Editing a nanobody against an actinomycete carboxypeptidase

The target is a carboxypeptidase from Actinomycetes, possibly a single domain of it: MATQTYTVNAWTPKGFYQPIDMGGVLNTVKAGSTVPAKFELFAGATELTDTSVVSMGVRPIQCSLLAVQDSIDITATGNTSLRYDSTGGQYIYNWKTPNMPGSCFQLTMTAADGSHIDANFKLK

The starting binder is a nanobody of 115 residues: QVQLQESGGGLVQAGGSLRLSCAASGSIDSDSVLTWYRQAPGKQREWVATMFDPGYKAYASSVEGRFTLSRDNAKNTVYLQMNSLKPEDTAVYYCNLDTEEGSYWGQGTQVTVSS

Predicted complex (target, then binder):
């Protein structure tokens, strides 16, 4: 039986799409509002649509340093709000933000090949 | 199931205005997010504007200051007021509603801006 080893960067994530700003900035949203995080995932030219190969996570961060804090994990448990929208041609994760004005969080999508994308938020 | 119907598209001269409507068949609760996209022939779908909670709106840089979102909760309708229209705004405009139950799309309304 032959075994096959894959490298960490076999897939290409795209997103999170607008209105989410990428690149380390803080996206300001009203605390308690829902953020629809939209993205695509490609293995070469082939778009992946299986939700089981994607994991969503939310972690608190310091607003001034954008550093991850380990004090609270408030992730809505895994992928219950994760869908592939075949009409829109993309994954969507509806993140219901906690009612914690002034707090900052990082939303992360991690694919099964270890690739990931992150976006930072400040709740107000 | 929510059904969305766009309306208000048409032919307009550059510098003119149109108001697009996205009417929902059921109530739009405060946690739902409505987004306008547009797509010109041969181009990828482009984000235009998003209404998160009733208090928050975001616009693409190409339309900011010219387009304005508003909402009529009694009619379950979100509006996109488009002012100072340019030929580059020519596209099919789609509304998209993201809820806890799913993501819903309208069929689109054509906007054509003549020079």
């Amino acid at each position: 039986m032959a075994t096959q080893t894959y490298t960490v960067n076999a897939w290409t994530p795209k997103g999170f799409y607008q209105p989410i700003d990428m690149g380390g900035v803080l996206n300001t949203v009203k605390a308690g509002s829902t953020v629809p995080a939209k993205f695509e995932l490609f293995a070469g030219a082939t778009e992946l649509t299986d939700t089981s190969v994607v994991s969503m996570g939310v972690r608190p961060i310091q607003c001034s340093l954008l550093a991850v804090q380990d004090s609270i994990d408030i992730t809505a448990t895994g992928n219950t709000s994760l869908r592939y929208d075949s009409t829109g041609g993309q994954y969507i994760y509806n993140w219901k933000t906690p009612n914690m004005p002034g707090s900052c969080f990082q939303l992360t999508m991690t694919a099964a090949d270890g690739s990931h994308i992150d976006a930072n938020f400040k709740l107000k | 199931q929510v059904q969305l119907q766009e309306s208000g598209g048409g032919l307009v001269q550059a510098g003119g205005s149109l108001r697009l409507s996205c009417a929902a068949s059921g109530s739009i609760d405060s946690d739902s997010v409505l987004t306008w996209y547009r797509q010109a022939p041969g181009k990828q779908r482009e984000w235009v504007a998003t209404m998160f909670d009733p208090g928050y709106k975001a616009y693409a840089s190409s339309v900011e200051g010219r387009f304005t979102l508003s909402r009529d909760n009694a009619k379950n309708t979100v509006y996109l007021q488009m002012n100072s229209l340019k030929p580059e705004d020519t596209a099919v405009y789609y509304c998209n509603l993201d809820t806890e139950e799913g993501s819903y799309w309208g069929q689109g309304t054509q906007v054509t801006v003549s020079s």

The site is made mostly of the target's strands, which present P36, K38, R83, D85, I92 and N94, with loops adding P19, N79 and T87. The binder's CDR3 lies against the charged part of this surface, its CDR2 reaches the target's P19, P36 and K30, and CDR1 and the framework also make contact. Both chains are numbered sequentially, without an antibody numbering scheme.

All structures and binding effects described here are predictions, and none has been measured. Each mutant carries one edit to the binder and is compared with the parent, meaning the best design so far.

The first mutant, G102D in CDR3, ranks higher than the starting design. The glycine only grazes the target's R83, whereas the aspartate makes a backbone hydrogen bond to it. Its neighbours adjust too: the binder's D98 gains a salt bridge with R83, though it leaves the target's P36 and nears the like-charged D85, and the binder's S103 switches its hydrogen bond from D85 to R83. Replacing a flexible glycine may settle the loop around this arginine. This mutant becomes the parent.

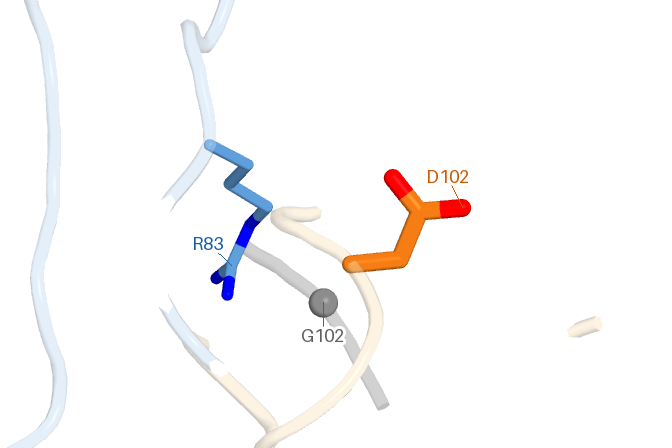
G102D beside the target's R83, with the old side chain in gray, the new one in orange and target residues in blue. Each close-up shows one of several predicted models, with close polar atoms joined by dashes; the discussion ignores those that don't recur across predictions.

T50S, in CDR2, ranks far lower. The threonine rests against the target's P19, and with serine there is no reliable model of the complex. Serine keeps the hydroxyl but lacks the methyl group, so that small piece of nonpolar surface may matter.

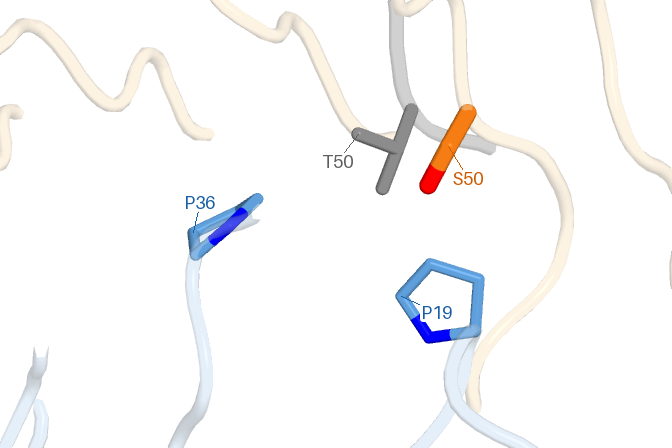
T50S with the target's P19 and P36.

With Y56R, also in CDR2, the mutant ranks far below the parent. The tyrosine hydrogen-bonds to the backbone of the target's T28 and lies against V29 and K124. The arginine mutant cannot be placed with confidence. Plausibly, a flexible positive side chain is a poor substitute for a flat ring beside a target lysine.

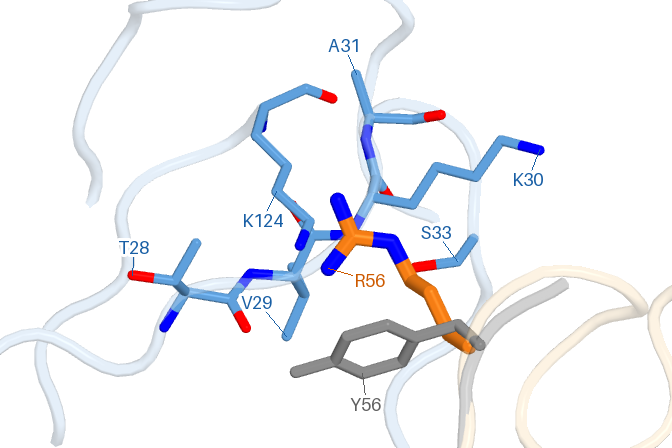
Y56R laid onto the parent's pose, near the target's T28, V29, K30 and K124.

F52N, another CDR2 edit, ranks about level with the parent. The phenylalanine covers the target's P19, V35 and P36. Asparagine gives up this packing but hydrogen-bonds to the backbone of the target's T34, while the binder's Y56 loses its bond to T28. The new polar contact seems to offset the losses, and the parent keeps F52.

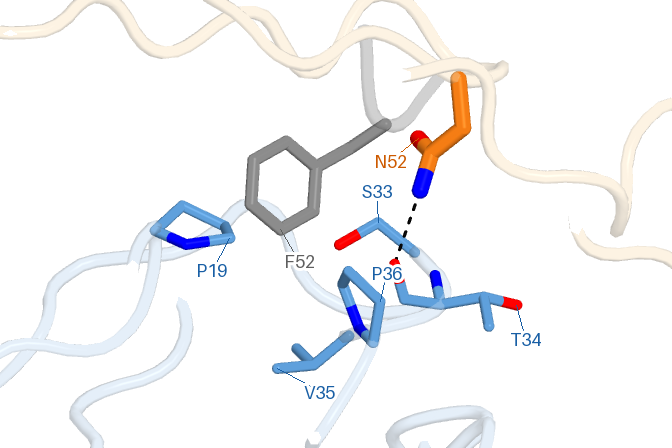
F52N among the target's P19, T34, V35 and P36.

Reversing a CDR3 charge with D98R gives a mutant that ranks far lower. The aspartate forms salt bridges with the target's K38 and R83, touches I92 and makes a backbone hydrogen bond to N94. No convincing pose emerges with arginine, which would bring a positive charge to a spot already flanked by positive charges.

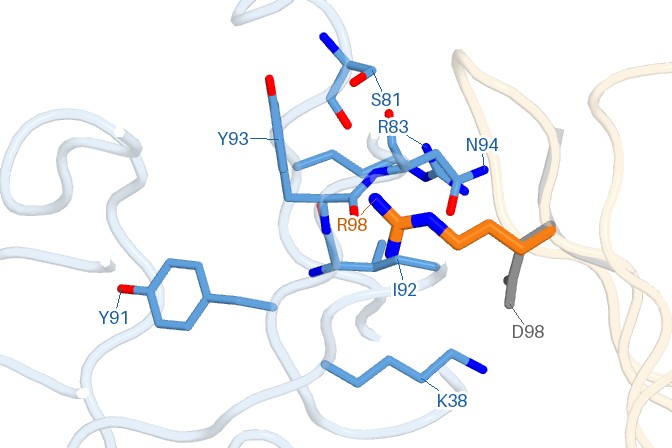
D98R laid onto the parent's pose, near the target's K38, R83, I92 and N94.

The T50M mutant ranks much lower than the parent. Methionine offers more nonpolar surface than threonine for the target's P19, yet the binder's position becomes uncertain. Since shortening this side chain also costs so much, its shape probably matters more than how hydrophobic it is.

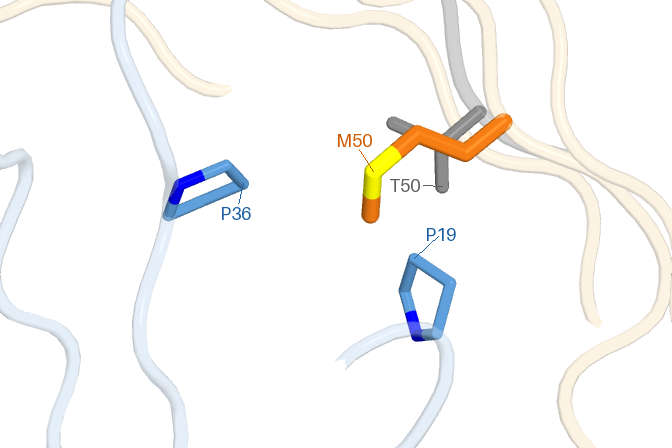
T50M with the target's P19 and P36.

D98L ranks far lower. Leucine branches like aspartate and could in principle pack against the target's I92, but it cannot pair with K38 or R83, and the complex is not confidently modelled. Avoiding repulsion is apparently not enough here.

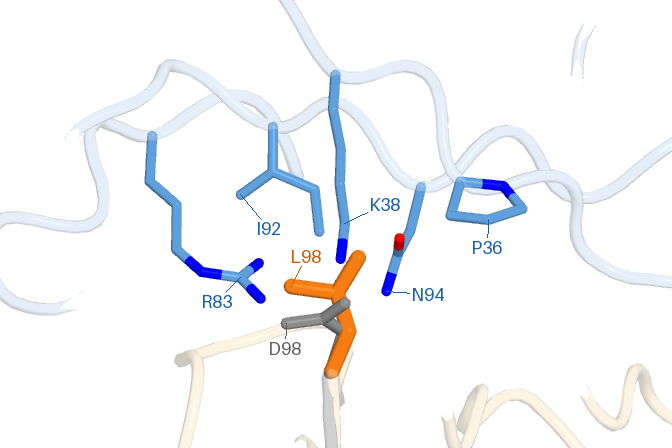
D98L laid onto the parent's pose, near the target's P36, K38, R83 and I92.

Removing the side chain with D98G also leaves the mutant ranked far lower, with no dependable pose. Glycine is too small to crowd anything, so bulk cannot be the shared problem at this position. Arginine, leucine and glycine all lack the carboxylate that faces the target's K38 and R83, making its loss the likeliest cause.

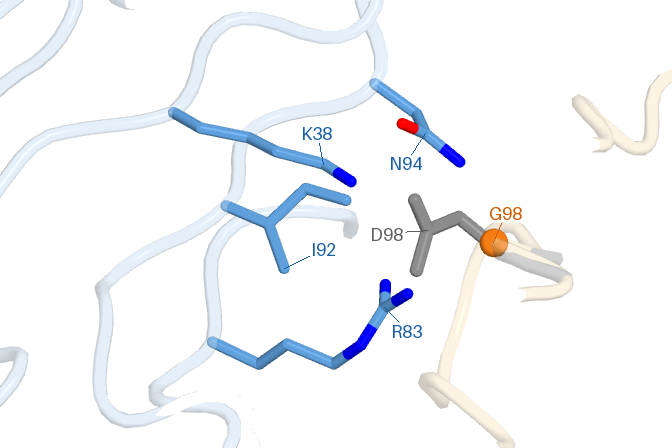
D98G laid onto the parent's pose, near the target's K38, R83, I92 and N94.

S103A, in CDR3, ranks well below the parent, by a large margin. The serine hydrogen-bonds to the target's R83 and sits against D85, and alanine keeps only the contact with D85. Elsewhere, the binder's F52 leaves the target's V35, and its D98 moves away from D85. The edit removes just a hydroxyl, which suggests that this group helps hold CDR3 in place.

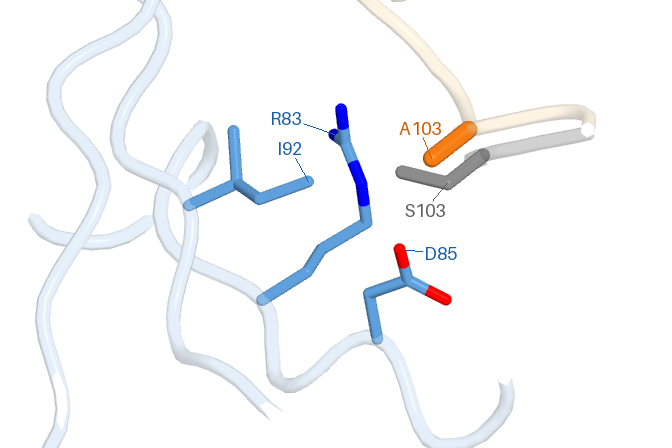
S103A with the target's R83, D85 and I92.

For S103Q, the mutant again ranks far lower. Glutamine can form hydrogen bonds, but no trustworthy pose shows it taking over the serine's bond to the target's R83. Taken with alanine, this implies a need for a polar group on a short side chain.

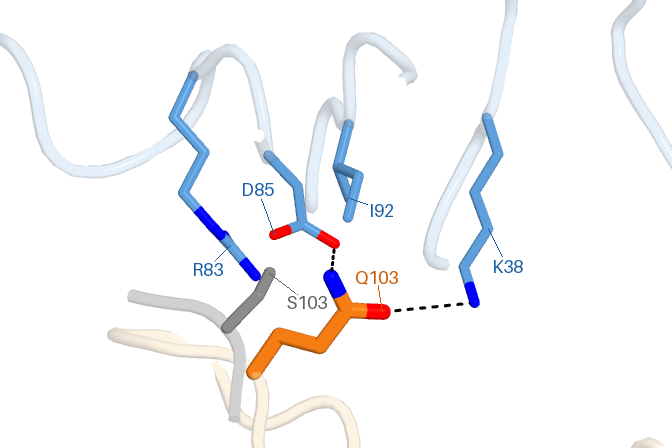
S103Q near the target's K38, R83, D85 and I92.

F52Y ranks lower than the parent. Tyrosine keeps the phenylalanine's contact with the target's P19 but loses V35 and P36. The binder's D31 and D98 also stop packing against the target's K96 and I92, respectively. The added hydroxyl may displace the ring, and unlike asparagine, tyrosine earns no hydrogen bond in return.

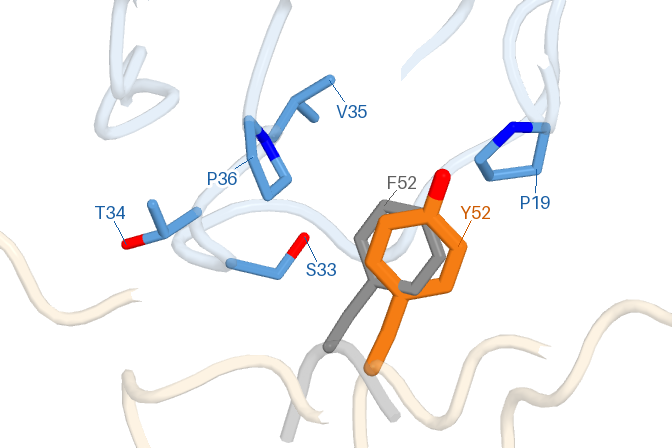
F52Y among the target's P19, T34, V35 and P36.

Leucine in CDR2, through T50L, ranks far lower. The threonine's contact with the target's P19 gives way to a complex too uncertain to interpret. Leucine is larger and branches one carbon further from the backbone, so the result fits a need for threonine's compact shape.

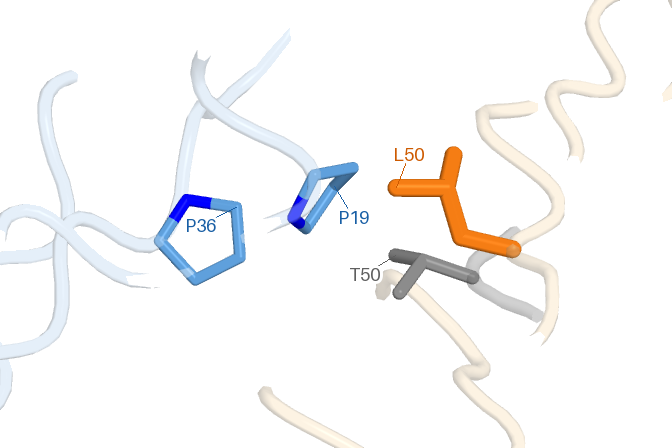
T50L with the target's P19 and P36.

The CDR3 mutant E101S ranks higher. Both glutamate and serine merely brush the target's R83, so the contacts do not explain the gain. Trimming a negative charge from an acidic loop might help, but that is conjecture. E101S joins G102D in the parent.

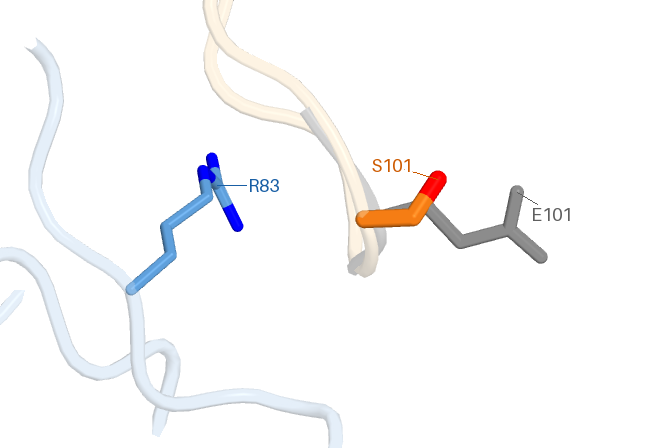
E101S beside the target's R83.

T99N, in the same loop, ranks far below this new parent. Asparagine keeps the threonine's backbone hydrogen bonds to the target's R83 and N94, although the neighbouring D98 of the binder loses its own to N94. That seems a small change for so large a drop. Threonine branches close to the backbone and favors an extended chain, so it may help the loop lie along the target's strands.

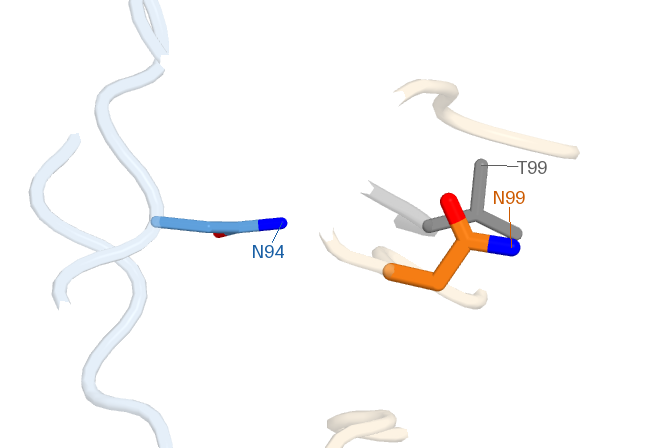
T99N beside the target's N94.

Made on the parent that now carries S101, F52Y ranks lower again. Here the phenylalanine touches the target's P19 and P36, while tyrosine reaches only P19, and the binder's D98 loses its backbone bond to the target's N94. In both backgrounds the ring loses P36 without a replacement contact, which supports the earlier reading.

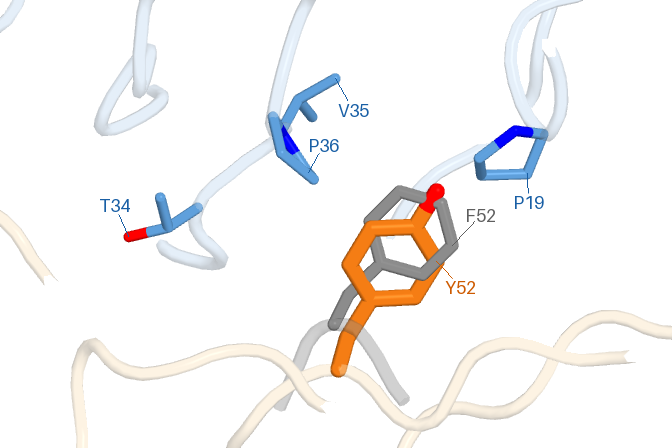
F52Y with the target's P19, T34, V35 and P36.

T50F ranks much lower. Aromatic rings often stack well on proline, but exchanging the threonine at the target's P19 for phenylalanine leaves no credible pose. Serine, methionine, leucine and phenylalanine all point toward a close fit, either against the target or within the binder's own fold.

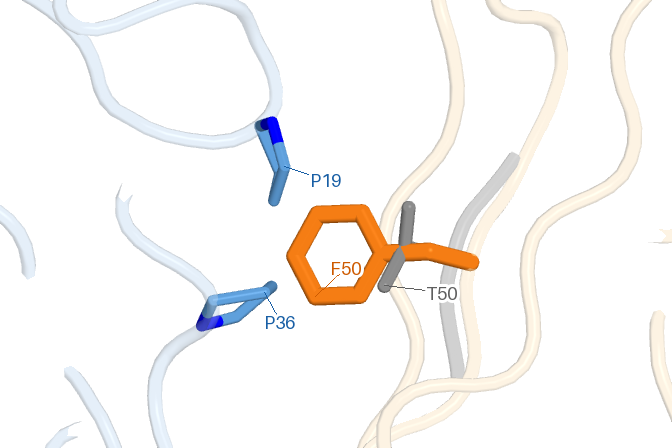
T50F laid onto the parent's pose, near the target's P19 and P36.

When D98L is repeated on the current parent, it ranks far lower as before. The aspartate still pairs with the target's K38 and R83, and the leucine mutant again lacks a well-defined position. Serine at binder position 101 does not appear to ease the need for this charge.

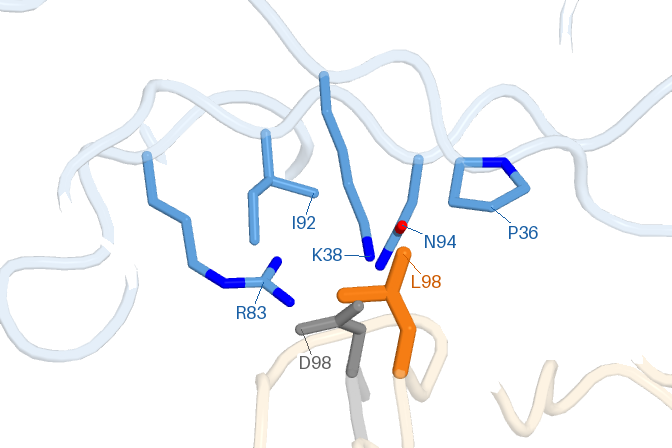
D98L near the target's P36, K38, R83 and I92.

With E100P in CDR3, the mutant ranks higher. The glutamate contributes only a backbone hydrogen bond to the target's R83. Proline keeps it, adds one to S81 and packs against N79. Proline has no backbone NH, but its carbonyl can still accept hydrogen bonds, and its ring may stiffen the loop in a suitable shape. The edit is carried into the parent.

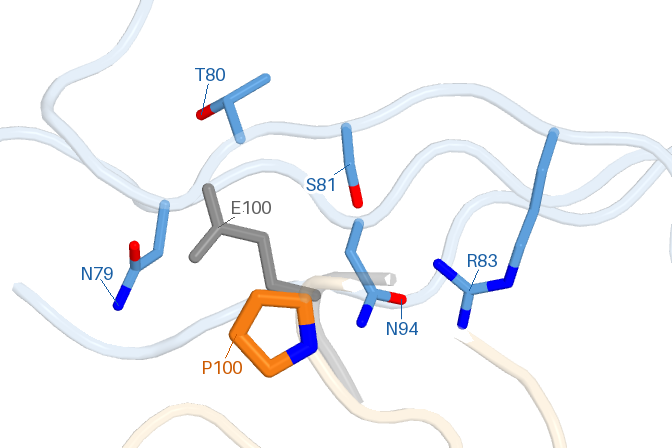
E100P with the target's N79, S81 and R83.

Changing that proline with P100L gives a mutant that ranks lower. Leucine retains the backbone bonds to the target's S81 and R83 but loses the packing against N79. Those bonds alone therefore seem not to account for proline's advantage, which more likely involves the ring's fit or rigidity. The parent keeps P100.

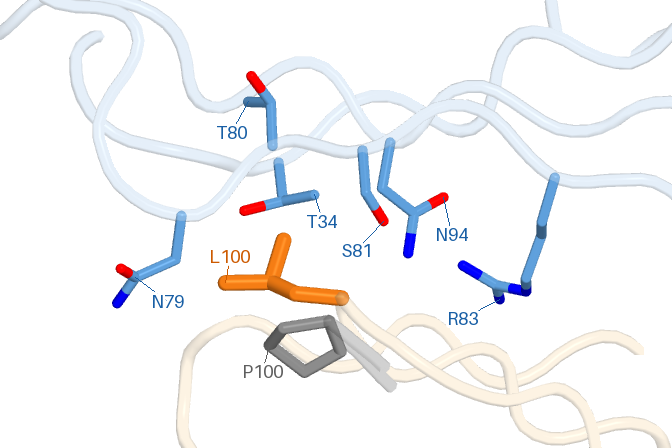
P100L with the target's N79, S81 and R83.

The best design overall combines G102D, E101S and E100P. It ranks far higher than the starting nanobody, and its interface is predicted with confidence.

Its sequence is: QVQLQESGGGLVQAGGSLRLSCAASGSIDSDSVLTWYRQAPGKQREWVATMFDPGYKAYASSVEGRFTLSRDNAKNTVYLQMNSLKPEDTAVYYCNLDTPSDSYWGQGTQVTVSS

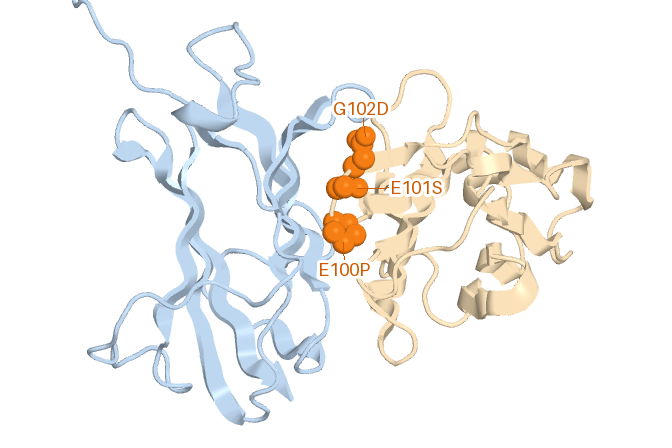
The final complex, with the target in pale blue, the binder in pale orange and the side chains that differ from the start as orange spheres.

Against this target, the predictions favor a CDR3 that lies closely along the strands around the target's R83. On the binder, they favor aspartate at 98, which pairs with the target's K38 in the final model and with R83 as well in earlier parents. They also favor threonine at 99, proline at 100 against the target's N79, serine over glutamate at 101, aspartate over glycine at 102, and serine at 103, whose hydroxyl reaches R83.

In the binder's CDR2, the predictions favor compact threonine at 50 against the target's P19, and tyrosine at 56 beside T28 and V29. Position 52 takes either phenylalanine for packing or asparagine for a bond to the target's backbone. The binder's D31, V33, Y37, R45, W47, N96 and W105 also contact the target, but no edit tests them.

The changes to avoid in the binder, by these predictions, are removing or reversing the charge at 98, shrinking or enlarging the side chain at 50, and removing the hydroxyl or lengthening the side chain at 103. Arginine at 56 and asparagine at 99 are also strongly disfavored, with smaller costs for tyrosine at 52 and for leucine in place of proline at 100.